Student: What is the target, and where does the binder sit on it?

Tutor: It is bacterial desulfoferrodoxin, possibly just one domain of it. The site consists mainly of two strands and nearby loops, with both hydrophobic and charged side chains.

Student: The binder is a nanobody, and both chains are numbered sequentially.

Target: MEVLTGNVNEEKHVPFVEEMENGYRVTVGKPALHPMKEKHLIEFIELYVDGVLVGKKEFSADEEPVAVFEVAKGKQVFAREFCNLHGLWQGELE

Starting nanobody: QVQLQESGGGLVQSGGSLRLSCAASRNIDYSFYVGWYRQAPGNQRELVASIYGIGYTTYVDSVKGRFTISRDIAENTVYLQMNSLNPEDTAVYYCKGLEYRGSTLNSYWGKGTQVTVSS

Predicted structure:
């Protein structure tokens, strides 16, 4: 499966990763959250820290595509998300 | 609502081991996050180790190789095995649970258990 990326703030799919006090928050959809309908939704968000998968949140329709992970912080942090229509996307902590 | 109760703390000699338990008041499944945190006198409460999902774990650098977090779904309990303890590990240890109910993130804290490591 090809991993898709982008560098524009208006990409609905590139997961936005931000640092929190005890971990990270990942949001899919900017400026507006990605739609979450049965036939078009973000199925999951995965968080990777230093190359290791450290957390995963699965979603159902009508949930917001946002996940908070309280995990030990690392040097390289990225998230992946899968949209059932548009595939797998990856975004880095900046 | 979930209530969390820590146990297993106590006094131990440097180099020793303890196992902490965090018992949950209802069934916990693989979607339930548990983290162990600690607070030494005069310090802020800090994350030590976490477990998500089917067993995705993280550890802060100061405890890697010495501490192991694990869970027993059938017993609704999360453990922290602490080996090679040193005085700098002295703190009150708390477990914290995080649970999504829909899009709402609920958090729960235990009351804490004291760990004291003597030289």
């Amino acid at each position: 499966m090809e991993v898709l990326t982008g560098n524009v703030n208006e990409e609905k799919h590139v997961p936005f990763v931000e640092e929190m006090e005890n971990g990270y928050r990942v949001t899919v959809g900017k400026p507006a959250l990605h739609p979450m309908k049965e036939k078009h939704l973000i199925e999951f968000i995965e968080l990777y820290v230093d190359g290791v998968l450290v957390g995963k949140k699965e979603f159902s329709a009508d949930e917001e595509p946002v996940a908070v992970f309280e995990v030990a912080k690392g040097k390289q942090v990225f998230a992946r998300e899968f949209c059932n229509l548009h595939g797998l996307w990856q975004g880095e902590l900046e | 609502q979930v209530q969390l109760q820590e146990s297993g703390g106590g006094l131990v000699q440097s180099g020793g081991s303890l196992r902490l338990s965090c018992a949950a008041s209802r069934n916990i499944d693989y979607s339930f996050y548990v983290g162990w945190y600690r607070q030494a006198p005069g310090n802020q409460r800090e994350l030590v180790a976490s477990i998500y999902g089917i067993g995705y774990t993280t550890y802060v650098d100061s405890v890697k190789g010495r501490f192991t977090i694990s869970r027993d779904i059938a017993e609704n309990t999360v453990y922290l095995q602490m080996n090679s303890l040193n005085p700098e590990d002295t703190a009150v240890y708390y477990c914290k649970g995080l649970e999504y109910r829909g899009s709402t993130l609920n958090s729960y804290w235990g009351k804490g258990t004291q760990v004291t490591v003597s030289s």

What kind of evidence do we have?

Tutor: All the structures and outcomes are computed, and none has been tested experimentally. Each trial alters the best design so far, the incumbent, and is compared with it.

Student: The first trial is Y100S, in CDR3. The binder's Tyr100 rests against the target's Lys57 and hydrogen-bonds to the backbone of its Val68. What happens?

Tutor: Predicted affinity falls sharply, and the nanobody has no reliable placement. Serine keeps a hydroxyl but is probably too short to reach either partner.

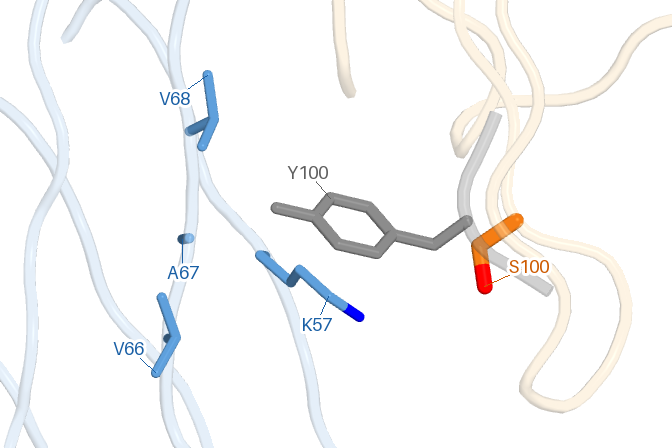
Y100S laid onto the earlier pose near the target's Lys57 and Val68, with the old side chain gray, the new one orange and target residues blue. Dashes in these pictures mark polar contacts in a single prediction; the text follows the consensus of the predictions, so the two can differ.

Student: What about L105I? The binder's Leu105, also in CDR3, lies against the target's Val68.

Tutor: That change is computed to be strongly unfavorable, leaving the binding mode uncertain. Isoleucine is just as hydrophobic but branches nearer the backbone, so shape may matter here.

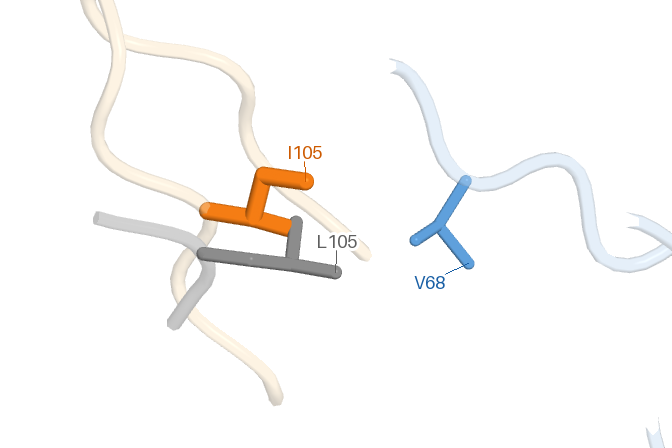
L105I beside the target's Val68.

Student: And L105Y, at that same contact with the target's Val68?

Tutor: It comes out far behind in the prediction, without a dependable pose. Both replacements suggest a snug fit that suits leucine's size and branching.

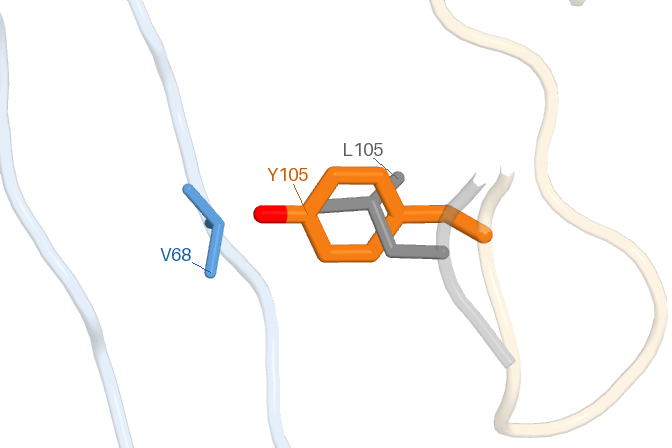
L105Y beside the target's Val68.

Student: Next is Y56W/L98Y. The binder's Tyr56 in CDR2 covers the target's Leu53 and Val54, while its Leu98 in CDR3 leans on the target's Glu70.

Tutor: The pair is predicted to weaken binding greatly, and no clear arrangement emerges. Both side chains grow and could crowd the interface, but neither can be singled out.

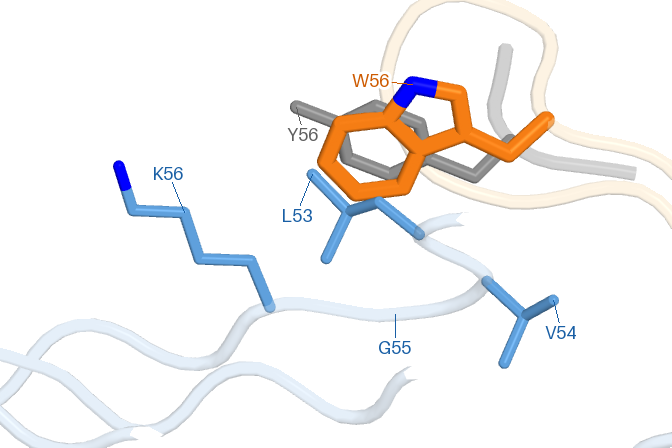
Y56W with the target's strand from Leu53 to Lys56.

Student: How does S103Y fare? The binder's Ser103, in CDR3, touches the target's Glu64 and hydrogen-bonds to its backbone.

Tutor: Predicted affinity decreases steeply, and the pose becomes unreliable. A small serine can approach the target's backbone closely, whereas tyrosine probably holds its hydroxyl too far out and adds awkward bulk.

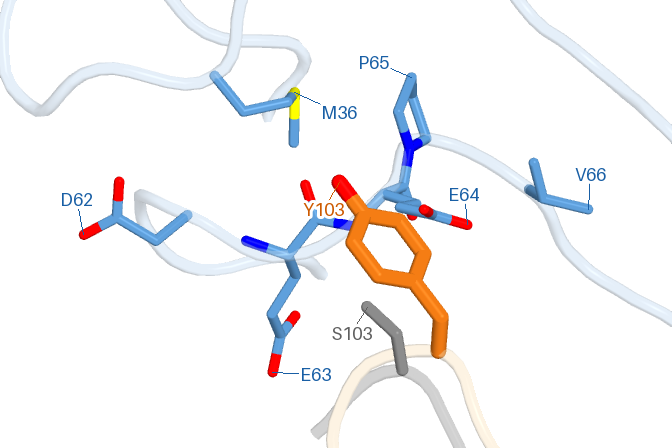
S103Y laid onto the earlier pose near the target's Glu63, Glu64 and Pro65.

Student: S31N changes the binder's Ser31, a CDR1 residue with no lasting hold on the target. What is the result?

Tutor: Predicted affinity rises, making this the new incumbent. Asn31 makes no consistent contact either, so the interface does not explain the gain.

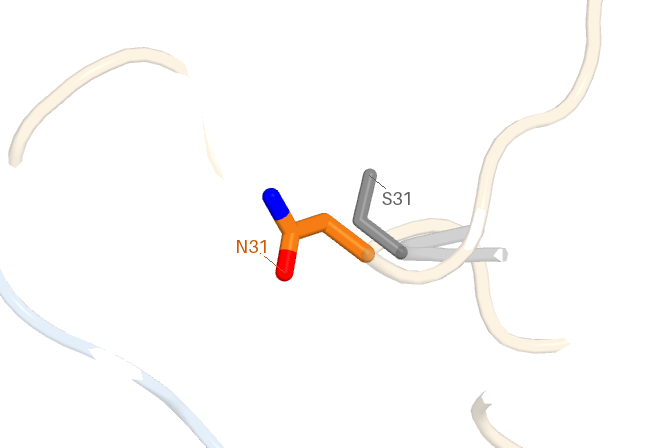
S31N, with no target residue near enough to draw.

Student: With Asn31 in place, take Y52W/G102P. The binder's Tyr52 in CDR2 lies against the target's Gly55, Phe69 and Val71 and hydrogen-bonds to the Glu70 backbone. The binder's Gly102 in CDR3 just grazes the target's Glu63.

Tutor: Together they are computed to be highly unfavorable, with no trustworthy placement. Tryptophan may fit poorly where tyrosine spans both strands, or proline may distort CDR3. The trial cannot separate these possibilities.

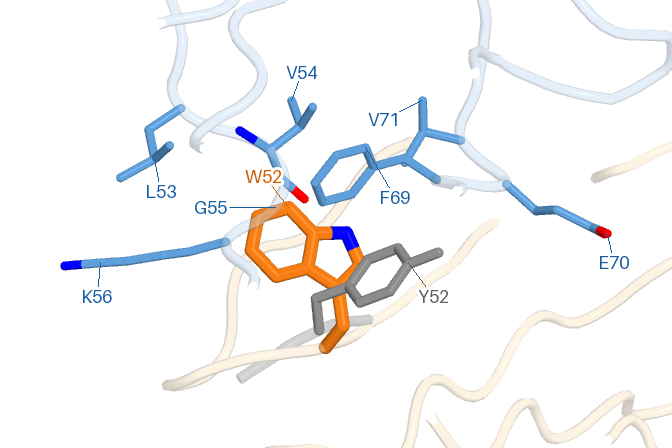
Y52W laid onto the earlier pose near the target's Gly55, Phe69, Glu70 and Val71.

Student: What about Y100W/S103N? The binder's Tyr100 meets the target's Lys57 and Val68 backbone, and its Ser103 meets the target's Glu64.

Tutor: This variant comes out well behind in the prediction, its position unresolved. Both new side chains can donate hydrogen bonds, but with different reach and direction. Either or both could be responsible.

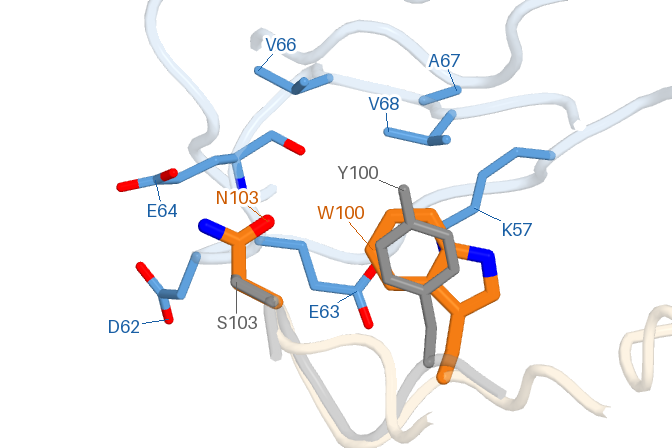
Y100W/S103N laid onto the earlier pose near the target's Lys57, Glu64 and Val68.

Student: Now Y33R/T57V. The binder's Tyr33 in CDR1 presses on the target's Glu70 and hydrogen-bonds to its backbone. The binder's Thr57 in CDR2 only brushes the target's Val54.

Tutor: Predicted affinity falls a long way, and no convincing pose remains. Arginine might seem a natural partner for glutamate, but the binder's Lys96 already forms a salt bridge with the target's Glu70, so another long cation may be unwelcome. The valine could also contribute.

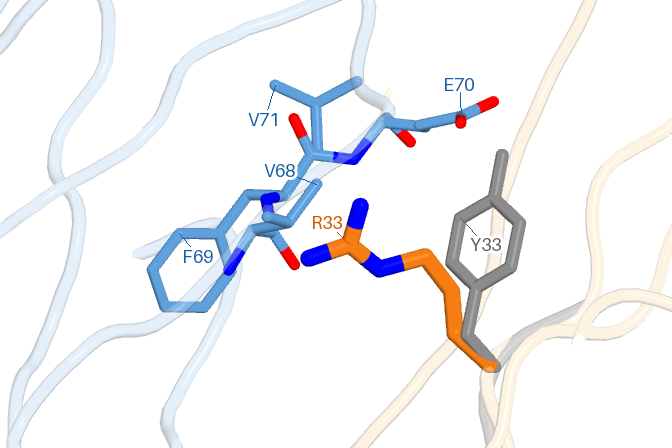
Y33R laid onto the earlier pose near the target's Val68 through Val71.

Student: And T58S? The binder's Thr58, in CDR2, touches the target's Val54, Val71 and Ala72 and hydrogen-bonds to the Ala72 backbone.

Tutor: This change is predicted to strengthen binding and is carried forward. Ser58 keeps that hydrogen bond and the contact with the target's Val54, but no longer packs against Val71 or Ala72. Perhaps shedding the methyl group lets the hydroxyl settle more comfortably.

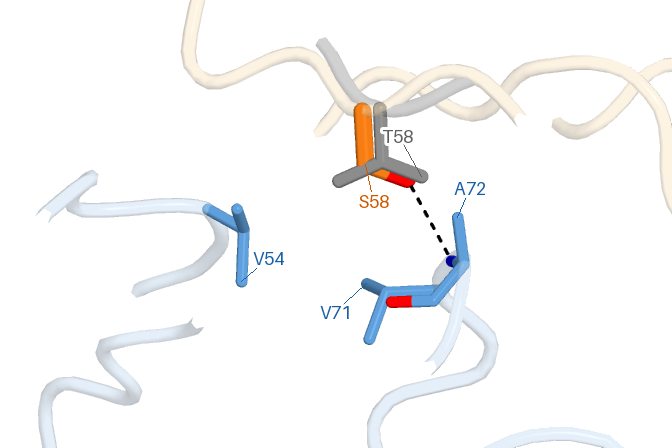
T58S with the target's Val54, Val71 and Ala72.

Student: The incumbent now carries S31N/T58S. What does G102Y do, given that the binder's Gly102 scarcely reaches the target's Glu63?

Tutor: It is computed to be very unfavorable, and the complex has no well-defined pose. So faint a contact explains little. The loop may need glycine's flexibility or small size, which would also fit the result for the pair containing proline.

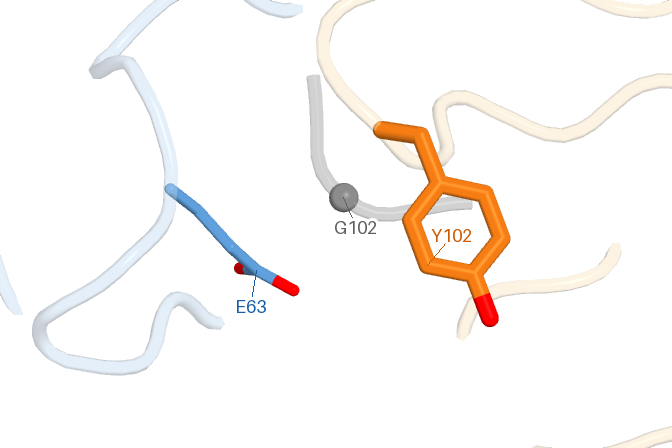
G102Y laid onto the earlier pose beside the target's Glu63.

Student: What about S58G? The binder's Ser58 touches the target's Val54 and hydrogen-bonds to the backbone of its Ala72.

Tutor: Predicted affinity decreases greatly, with no secure placement. Serine and threonine both offer a hydroxyl and glycine does not, so that group probably matters. Glycine may also loosen the binder's backbone.

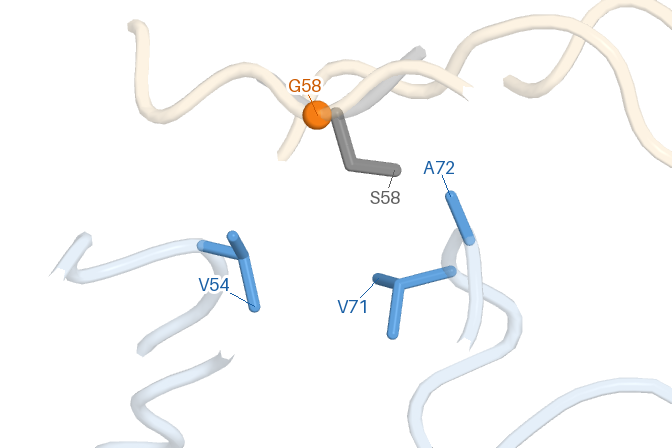
S58G near the target's Val54, Val71 and Ala72.

Student: Next comes T57E. The binder's Thr57 is now in marginal contact with the target's Val52 and Val54.

Tutor: Predicted affinity is essentially unchanged, so the incumbent stays. The new glutamate skims the target's Val52, Leu53 and Val54, and elsewhere the binder's Ser103 stops packing against the target's Glu64. Position 57 seems peripheral enough to tolerate a charge.

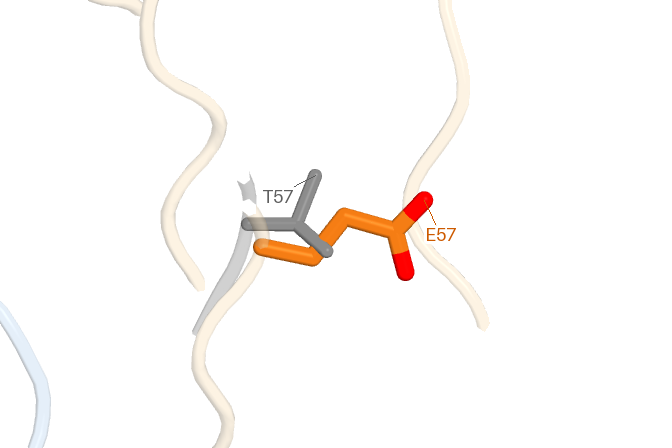
T57E, with no target residue close enough to show.

Student: How about Y100F, where the binder's tyrosine lies on the target's Lys57 and hydrogen-bonds to the backbone of its Val68?

Tutor: It is predicted to weaken binding severely, leaving the pose in doubt. Phenylalanine removes only the hydroxyl, the likely source of that bond. Since serine also fares poorly, the position appears to need both the hydroxyl and the ring that places it.

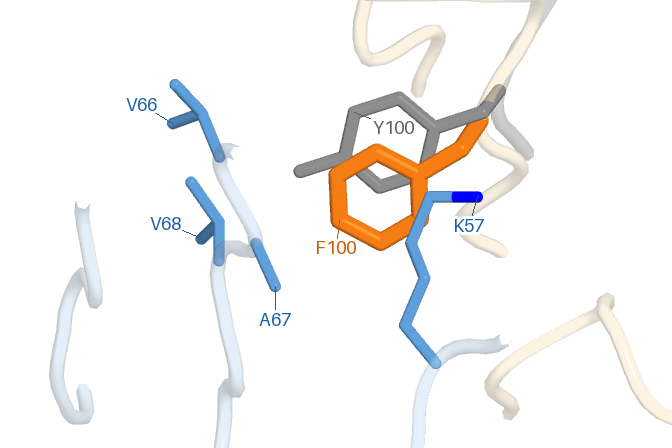
Y100F laid onto the earlier pose near the target's Lys57 and Val68.

Student: Consider I54P/S107D. Neither the binder's Ile54 in CDR2 nor its Ser107 in CDR3 stays in touch with the target.

Tutor: The pair comes out ahead in the prediction and joins the incumbent. Neither new residue makes a stable contact, so the contacts offer no explanation. Proline could stiffen CDR2 and aspartate alters the charge, but neither can be credited alone.

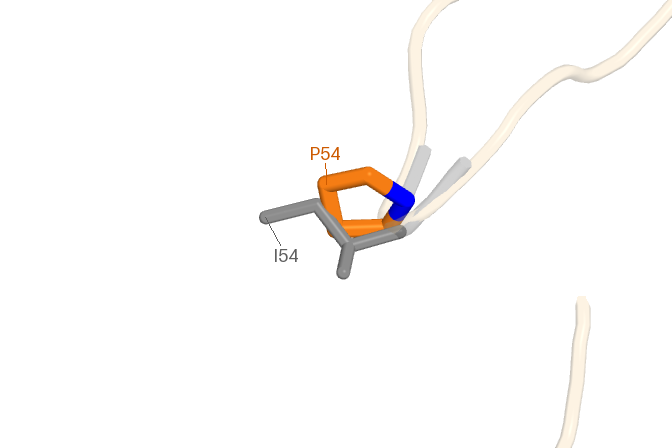
I54P, with no target residue within drawing range.

Student: On that background, what does S58E do? The binder's Ser58 still meets the target's Val54 and the backbone of its Ala72.

Tutor: Predicted affinity drops markedly, and no credible pose is found. Glutamate is long, charged and normally unable to donate a hydrogen bond, which probably suits neither the valine nor the backbone here.

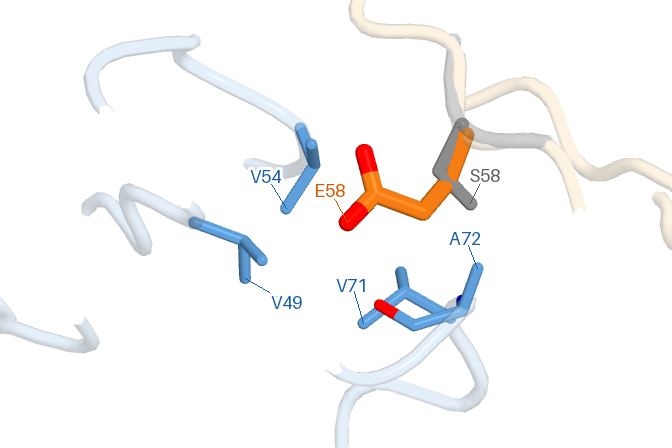
S58E laid onto the earlier pose near the target's Val49, Val54, Val71 and Ala72.

Student: And Y33S? The binder's Tyr33 still rests on the target's Glu70 and hydrogen-bonds to its backbone.

Tutor: Predicted affinity increases, and the change is kept. Ser33 has no persistent target contact, while the binder's Ser58 gains packing against the target's Ala72. Removing the ring may let the nanobody seat itself better. Bulk here could also help explain the result for the pair containing arginine.

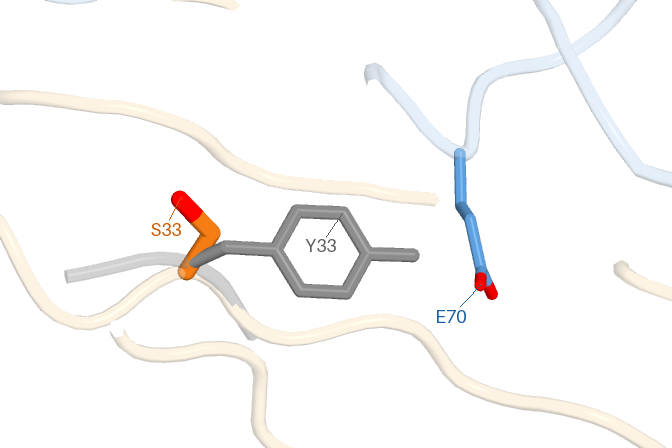
Y33S near the target's Glu70.

Student: What about Y56D/Y59F? The binder's Tyr56 now lies along the target's Leu53, Val54, Gly55 and Lys56, and its Tyr59, also in CDR2, hardly touches the target's Ala72.

Tutor: The combination is computed to be strongly unfavorable, with no settled pose. Aspartate replaces a broad ring with a small charge beside hydrophobic residues. That is the likelier cause, though the two changes are not tested separately.

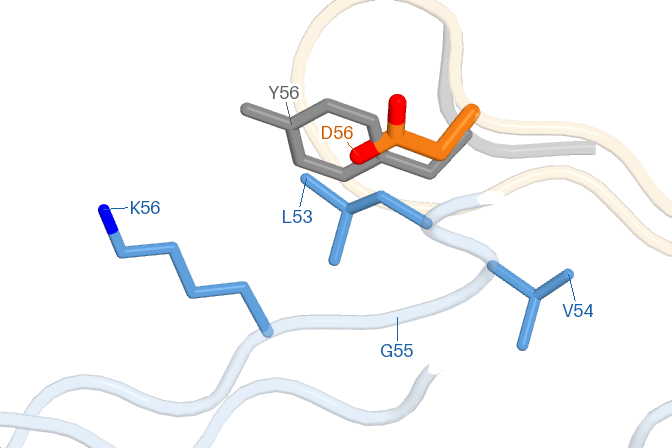
Y56D laid onto the earlier pose along the target's Leu53 to Lys56.

Student: Which design is best overall?

Tutor: The one carrying S31N/Y33S/I54P/T58S/S107D. It comes out far ahead of the start in the prediction, and its interface is modelled with confidence.

Final nanobody: QVQLQESGGGLVQSGGSLRLSCAASRNIDYNFSVGWYRQAPGNQRELVASIYGPGYTSYVDSVKGRFTISRDIAENTVYLQMNSLNPEDTAVYYCKGLEYRGSTLNDYWGKGTQVTVSS

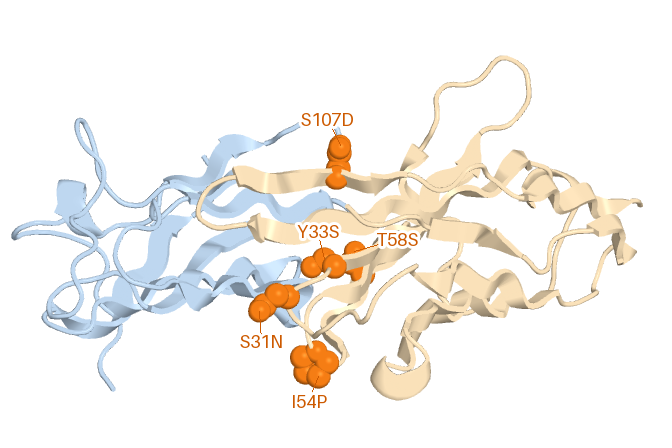
The whole final complex, with the target pale blue, the binder pale orange and side chains that differ from the start as orange spheres.

Student: So what does this target want from a binder?

Tutor: The predictions favor hydrophobic cover over its two strands, together with hydrogen bonds to its backbone. In CDR3, that means Tyr100 reaching the target's Lys57 and Val68, Leu105 against the target's Val68, a small Ser103 at the target's Glu64, and glycine at binder position 102. In CDR2, they favor a small hydroxyl side chain at 58, preferably serine, bonding to the target's Ala72. The binder's Tyr52 and Tyr56 supply broad aromatic packing, though their replacements are tested only in pairs.

The target's Glu70 takes a salt bridge from the binder's Lys96, a hydrogen bond from its Tyr37 and packing from its Leu98. The binder's Leu47 and Ser50 rest on the target's Val71. None of these five binder positions is varied alone.

The predictions argue against tyrosine at binder positions 102, 103 and 105, isoleucine at 105, losing the ring or hydroxyl at 100, and glycine or glutamate at 58. They favor trimming position 33 to serine and retaining Asn31 and the Pro54/Asp107 pair, although none of these holds the target directly.